Client: The target is an XRE family transcriptional regulator from Burkholderiaceae: MTDFGKFVRARRKVLKLTQTELARRLGVDDAYVSAIERGVRTPGDVVFIDQLGRALALDIDGRLELEEVAESSKRLLRLSDPLPLYKYRVIAALVGDQALTEADMETIAKVHAAIVQIRNATASTASIDSGGAM

The starting nanobody is: QVQLVESGGGSVQPGESLRLSCQASGRSISSFIMAWYRQAPGKQRELVARITRKGKTDYGDSAWGRFTISRDNTRNTVYLQMTSLNVEDTAVYYCNGKLFDYSPDGGVYDYWGRGTQVTVSS

The two are predicted to dock like this:
């Protein structure tokens, strides 16, 4: 759950609005509002953020806060300490490579899926070995 | 309990500078939009400066170009650097912190300091 989603939900509840009522103010369906609040959908563009501020009846401080939580809730991955260095290096390399295409990222995703599949197969074999006292 | 305590006020001559400080306790200011307001005798309280959690600043008309707000989250302190002071800057200056609480029972909370007097006179 993102800070953007939390902000929207909290302000909607202060105004005593349902998700459907907020969706109506925004010209979107209620599933879209639900997705925003759960953090499944990233914040929209500047125009949407402006509409949202008006729909939530925000004063100037509320608009400033909305803008900041929207910006920080864009597809931003916070790397915690102590993230292992081998993971950090890979993440930093991918982020820094401006030449990566969507197709390249799909290939990388497939490699990760294959690794998970091998790990799951290894875990199943290890579980069989652990239970080999049959 | 959040408390805001201003300091650094005093009497100065026109053209001089003064630095106000606002020390917070009870909670980190990293979660707050911080601001300075002032109220001169017989006038309404007015915004002097505002600084967001990420450090974006906004200034009232009276402060434009002369005052600078800053924050030091590690010292839990907000500052107002005032330069080129004139008699019209004489007022009580108030520190303000606004917290947006996203919890189910949360809301928007305002916290105010007691104020510190700034007097600019010949």
């Amino acid at each position: 759950m993102t800070d953007f989603g939390k902000f929207v939900r909290a302000r909607r509840k202060v105004l005593k609005l349902t998700q459907t009522e907020l969706a109506r103010r925004l010209g979107v369906d209620d599933a879209y509002v639900s997705a925003i609040e759960r953090g499944v959908r990233t914040p929209g563009d500047v125009v949407f953020i402006d509409q949202l501020g008006r729909a939530l009846a925000l004063d100037i401080d509320g608009r400033l806060e909305l803008e900041e939580v929207a910006e920080s809730s864009k597809r931003l991955l916070r790397l915690s300490d102590p993230l292992p260095l081998y993971k950090y290096r890979v993440i930093a390399a991918l982020v820094g490579d401006q030449a990566l295409t969507e197709a390249d990222m799909e290939t990388i995703a497939k490699v990760h899926a294959a690794i998970v599949q091998i790990r799951n197969a290894t875990a199943s074999t290890a579980s069989i070995d652990s239970g080999g006292a049959m | 309990q959040v408390q805001l305590v201003e300091s650094g006020g005093g009497s100065v001559q026109p053209g001089e500078s003064l630095r106000l400080s606002c020390q917070a306790s009870g909670r980190s200011i990293s979660s707050f939009i911080m601001a300075w307001y002032r109220q001169a005798p017989g006038k309404q309280r007015e915004l002097v400066a505002r600084i967001t959690r990420k450090g974006k600043t906004d200034y009232g008309d009276s402060a434009w170009g002369r005052f600078t707000i800053s924050r030091d989250n590690t010292r839990n302190t907000v500052y107002l650097q005032m330069t080129s002071l004139n008699v019209e800057d004489t007022a009580v200056y108030y520190c303000n912190g606004k917290l947006f609480d996203y919890s189910p029972d949360g809301g928007v909370y305002d916290y105010w300091g007691r104020g510190t007097q700034v007097t600019v006179s010949s």

Consultant: All structures and binding effects discussed here are computed predictions, not measurements.

Client: The first mutant is Lys56Arg/Ser103Glu, numbering sequentially along each chain. The binder's Lys56, in CDR2, forms a salt bridge with target Glu67; its Ser103, in CDR3, has no steady contact. True or false: predicted binding weakens.

Consultant: False, it strengthens, and this becomes the baseline. Arg56 keeps the bridge, Glu103 pairs with target Lys6, and binder Lys98 gains a bridge to target Asp59. The added charge pairing probably helps.

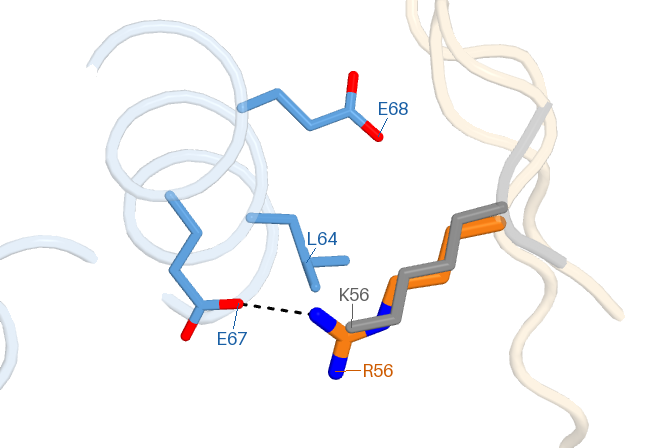
Lys56Arg, with the old side chain gray, the new one orange, and target Leu64, Glu67 and Glu68 blue. These views use one predicted model apiece and draw its polar contacts as dashes; only those that persist from model to model count as bonds in the text.

Client: In Ile33Leu/Arg53Lys/Phe100Trp, CDR1's Ile33 rests against target Asp61, Arg53 packs and pairs with target Glu65, and Phe100 covers target Phe7, Asp61, Gly62 and Glu65. Is an improvement predicted?

Consultant: Yes, and all three changes carry forward. The partners stay the same, though Lys53 keeps only the salt bridge and binder Lys98 loses target Asp59. Tryptophan's broader ring may cover its patch better, but its contribution isn't isolated.

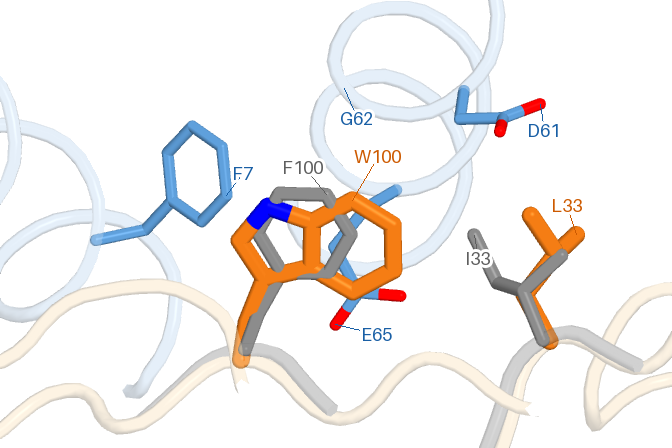
Phe100Trp and Ile33Leu with target Phe7, Asp61, Gly62 and Glu65.

Client: Ser31Lys/Tyr109Asp replaces CDR1 and CDR3 residues with no lasting target contact. Would swapping to it improve our hit?

Consultant: No, it's predicted to be a lateral move, so the baseline stays. Neither new residue engages the target, which likely explains why.

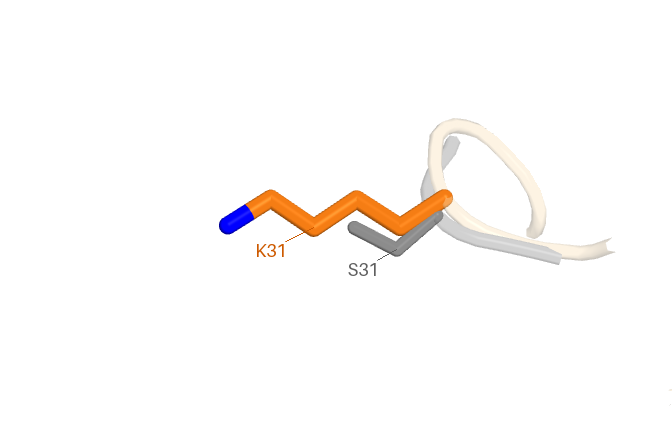
Ser31Lys, with no target residue close enough to draw.

Client: Consider Lys54Ser/Asp58Phe/Asp101Arg/Gly107Ser. Lys54 leans on target Glu68, Asp101 grazes target Ala10, and the others make no steady contact. Is it expected to enhance or reduce affinity?

Consultant: It's expected to enhance it, and becomes the baseline. In CDR2, Ser54 hydrogen-bonds to target Glu68 through backbone and side chain, while Phe58 settles against target Leu64. Arg101 and Ser107 hold no contact, so the new hydrogen bonds and hydrophobic packing are the likelier causes.

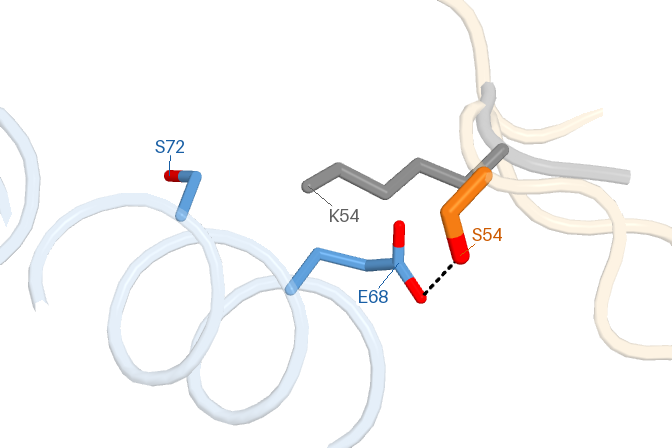
Lys54Ser with target Glu68 and Ser72.

Client: In Lys98Arg/Leu99Val/Tyr109Asp, all in CDR3, only Lys98 starts with a partner, packing and pairing with target Asp61. Is this a stronger or weaker binder?

Consultant: Weaker, by prediction. Arg98 keeps those contacts and adds a bridge to target Asp59, so the contacts don't explain the drop.

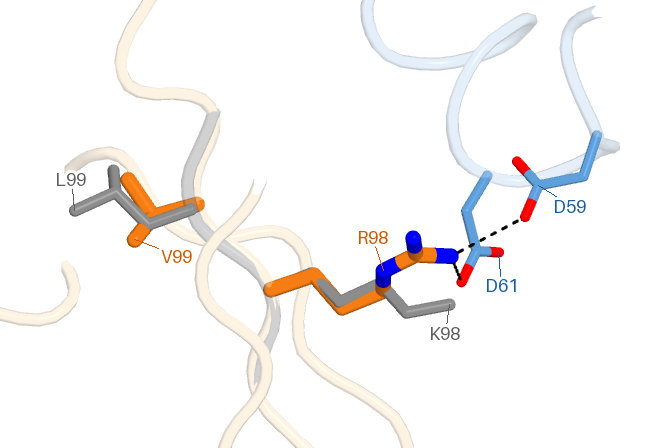
Lys98Arg and Leu99Val near target Asp59 and Asp61, with the old binder laid onto the new pose.

Client: I'm deciding whether to order Lys98Arg/Val108Ala, which replaces the same lysine and a valine with no steady contact. Does it bind better or worse than the baseline?

Consultant: Predicted binding is far worse. Arg98 again bridges both target aspartates. Both mutants share it, suggesting that lysine fits better than the bulkier arginine, although the accompanying changes may contribute.

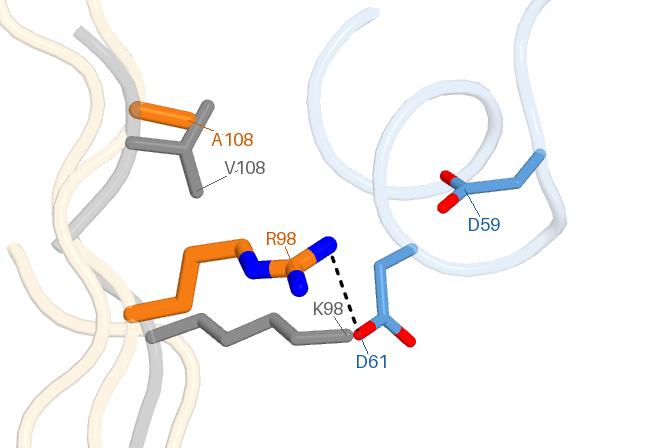
Lys98Arg and Val108Ala with target Asp59 and Asp61.

Client: Take Leu33Val/Thr52Ile/Arg56Leu. Leu33 touches target Asp61, Thr52 sits against target Leu64 and hydrogen-bonds to Glu68, and Arg56 bridges target Glu67 and Glu68. True or false: predicted binding weakens.

Consultant: True, and sharply, with no reliable binding arrangement to inspect. Replacing a hydroxyl and a positive charge with hydrocarbon plausibly deprives those glutamates of partners.

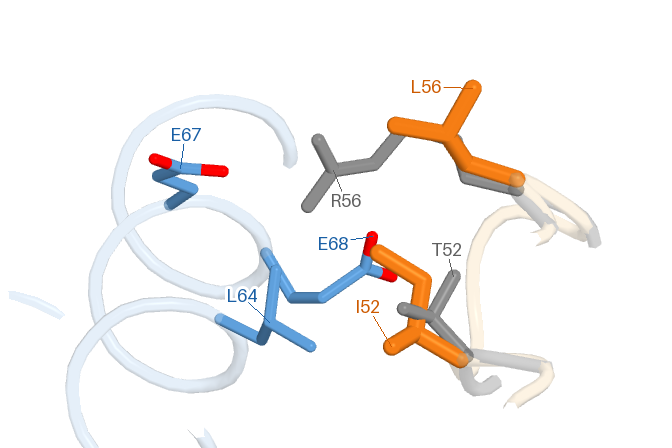
Thr52Ile and Arg56Leu laid onto the earlier pose, beside target Leu64, Glu67 and Glu68.

Client: Thr52Ser/Trp100Phe alters that same threonine and the tryptophan lying over target Phe7, Asp61, Gly62 and Glu65. Is it predicted to improve on the baseline?

Consultant: No, it's a large step backward. Ser52 keeps the hydrogen bond to target Glu68 but loses Leu64, and Phe100 loses target Phe7. Threonine's methyl and tryptophan's larger ring may both supply useful packing.

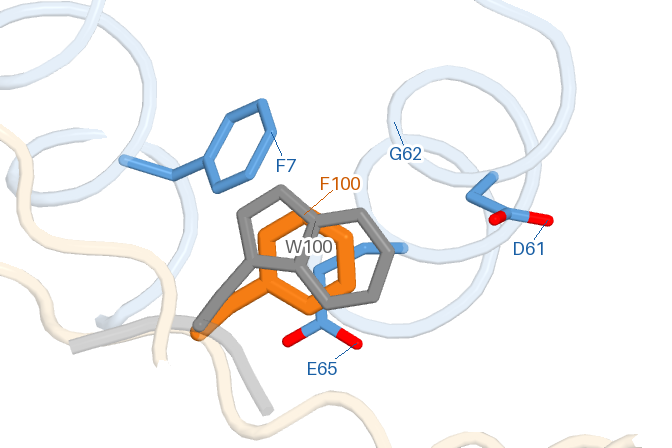
Trp100Phe with target Phe7, Asp61, Gly62 and Glu65.

Client: Ser54Gly/Arg56Asn/Phe58Leu/Trp100Tyr replaces the residues meeting the target at Glu68, Glu67 and Glu68, Leu64, and the Phe7 patch, respectively. Would switching improve our hit?

Consultant: No, a major setback is predicted, and the binder can't be placed with confidence. Losing a hydroxyl, a charge and aromatic surface together may be too much.

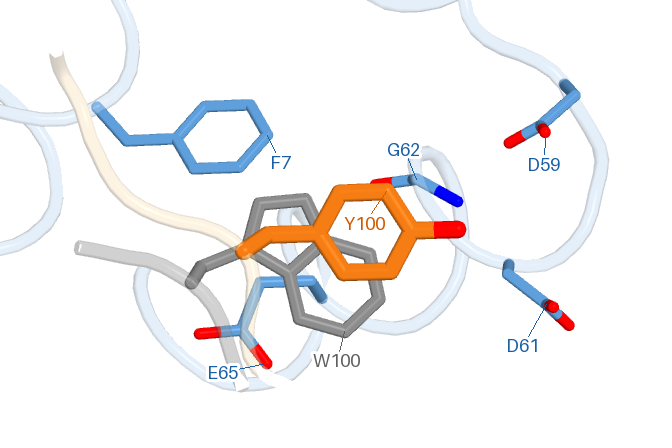
Trp100Tyr laid onto the earlier pose, near target Phe7, Asp61, Gly62 and Glu65.

Client: Next is Phe58Val/Lys98Glu/Tyr102Asn/Asp105Ala. Phe58 meets target Leu64, Lys98 pairs with target Asp61, and Asp105 brushes target Val14. Tyr102 lies against target Asp3, Lys6, Phe7 and Val69 and hydrogen-bonds to Glu65. Is this affinity-enhancing or affinity-reducing?

Consultant: It's expected to be strongly reducing, and no trustworthy complex emerges. Glu98 would probably repel target Asp61, while two aromatic rings disappear.

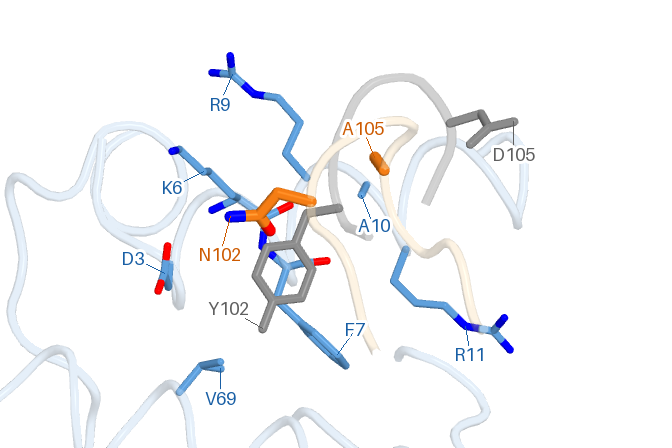
Tyr102Asn and Asp105Ala laid onto the earlier pose, near target Asp3, Lys6, Phe7, Ala10 and Val69.

Client: Leu33Phe/Arg56Tyr/Tyr102Arg/Gly106Arg replaces the leucine on target Asp61, the arginine bridging target Glu67 and Glu68, that same tyrosine, and a glycine skimming target Ala10. Stronger or weaker than the baseline?

Consultant: Far weaker in the prediction, with the binder's placement uncertain. Giving up Arg56's salt bridges and Tyr102's packing is a plausible cause, though no single change can be blamed.

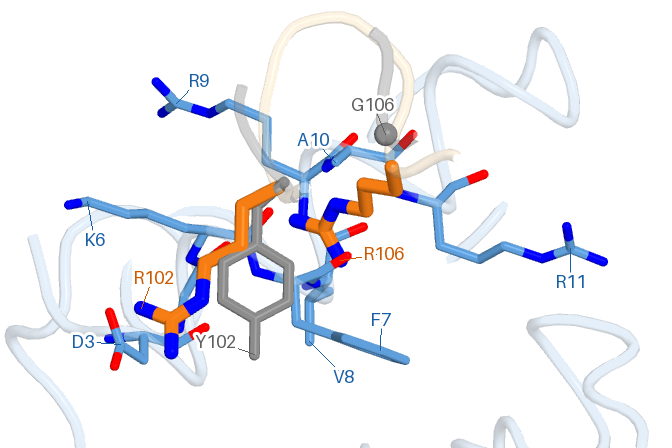
Tyr102Arg and Gly106Arg laid onto the earlier pose, near target Asp3, Lys6, Phe7 and Ala10.

Client: I might order Ser54Ala/Phe58Trp. Ser54 hydrogen-bonds to target Glu68, and Phe58 rests on target Leu64. Is binding better or worse?

Consultant: Modelled binding drops steeply. Ala54 retains only the backbone hydrogen bond, and Trp58 finds no steady contact. The hydroxyl may matter, and tryptophan may be too large here.

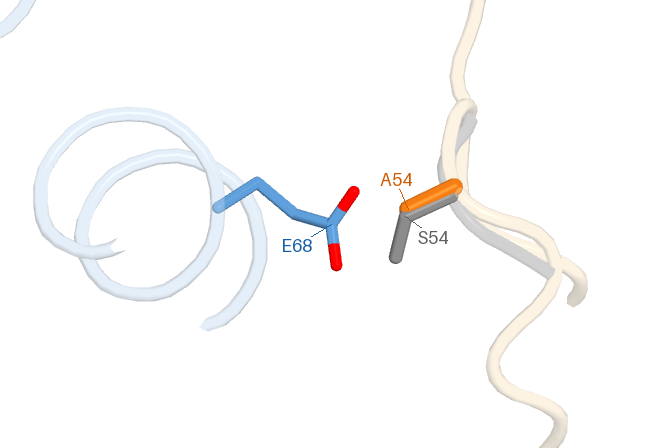
Ser54Ala with target Glu68.

Client: Tyr102Ala/Gly106Asn replaces the tyrosine spanning target Asp3, Lys6, Phe7, Glu65 and Val69, and the glycine near target Ala10. True or false: predicted binding weakens.

Consultant: True. Ala102 reaches only target Lys6. Asn106 now packs against target Ala10, but apparently can't make up for the missing ring and hydrogen bond.

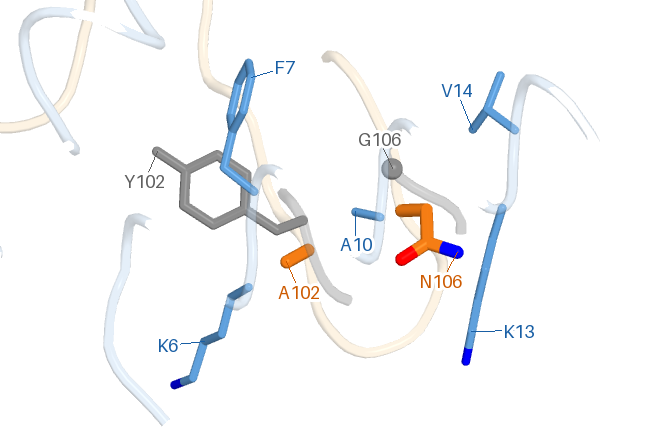
Tyr102Ala and Gly106Asn near target Lys6, Phe7 and Ala10, with the old binder laid onto the new pose.

Client: Phe58Asn/Trp100Phe/Val108Ala alters the rings on target Leu64 and the Phe7 patch, plus the valine without a partner. Is an improvement predicted?

Consultant: No, a step backward. Asn58 only grazes target Ile60 and Leu64, so lost hydrophobic packing may be responsible. Binder Tyr102 gains packing against target Glu65, and Phe100 keeps all of tryptophan's partners this time, so the smaller ring doesn't always lose target Phe7.

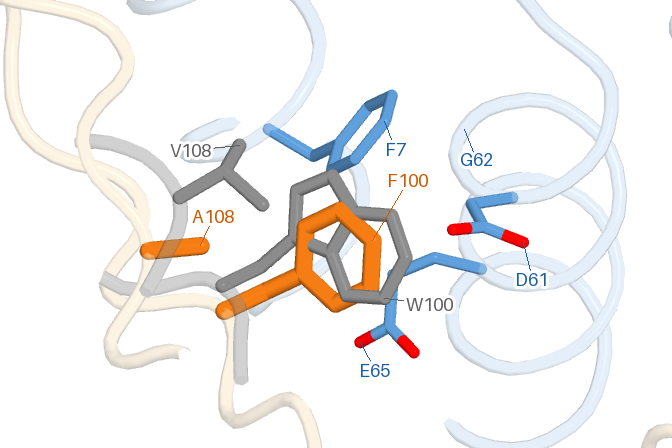
Trp100Phe and Val108Ala with target Phe7, Asp61, Gly62 and Glu65.

Client: In Arg50Asn/Trp100Thr/Glu103Trp, CDR2's Arg50 lies on target Ile60 and pairs with Asp61, Trp100 covers the target's Phe7 patch, and Glu103 now only brushes target Lys6. Would this swap improve our hit?

Consultant: No, it's a severe predicted setback, with no dependable bound structure. Removing both a salt bridge and a large ring around target Asp61 is the likely reason.

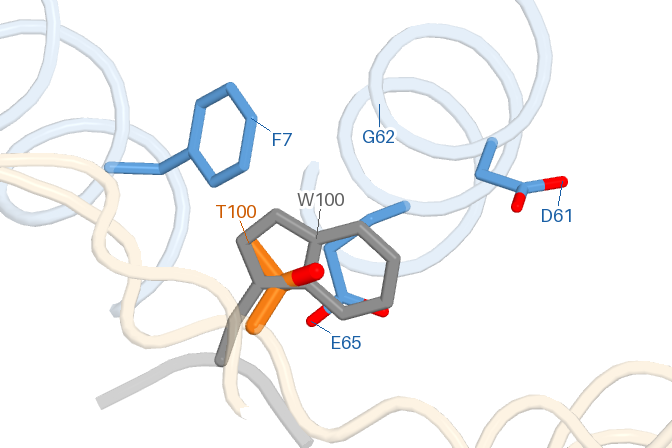
Trp100Thr laid onto the earlier pose, beside target Phe7, Asp61, Gly62 and Glu65.

Client: Which design comes out best overall?

Consultant: The baseline combining Lys56Arg/Ser103Glu, Ile33Leu/Arg53Lys/Phe100Trp and Lys54Ser/Asp58Phe/Asp101Arg/Gly107Ser. It's predicted to bind far better than the start, with moderate confidence in its interface: QVQLVESGGGSVQPGESLRLSCQASGRSISSFLMAWYRQAPGKQRELVARITKSGRTFYGDSAWGRFTISRDNTRNTVYLQMTSLNVEDTAVYYCNGKLWRYEPDGSVYDYWGRGTQVTVSS

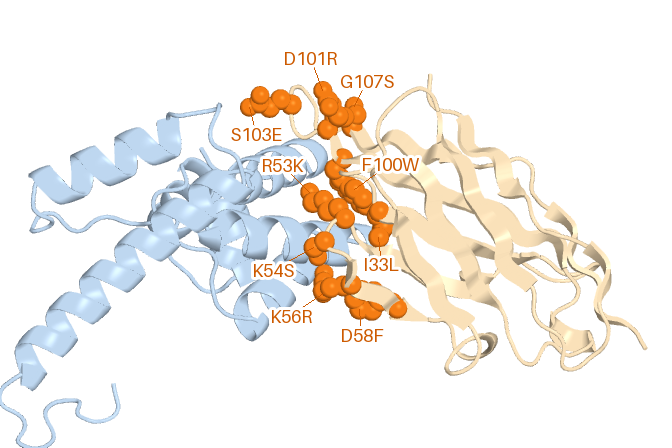
The final complex, with the target pale blue, the binder pale orange, and side chains differing from the start as orange spheres.

Client: What does this target want from a binder?

Consultant: The predictions favor positive charges and hydroxyls facing its acidic helical surface. Binder Arg50 and Lys98 pair with target Asp61, Lys53 with target Glu65, and Arg56 with target Glu67 and Glu68. Binder Thr52 and Ser54 add hydrogen bonds to that last glutamate.

They also favor well-fitted hydrophobic groups: Leu33 against target Asp61, Phe58 on target Leu64, and Trp100 and Tyr102 around target Phe7. Because changes come in groups, each residue's importance is an inference.

They argue against stripping those charges or hydroxyls, shrinking the rings at 100 and 102, or replacing Phe58 with something either smaller or larger. At 98 they favor keeping lysine, even though arginine makes an extra salt bridge.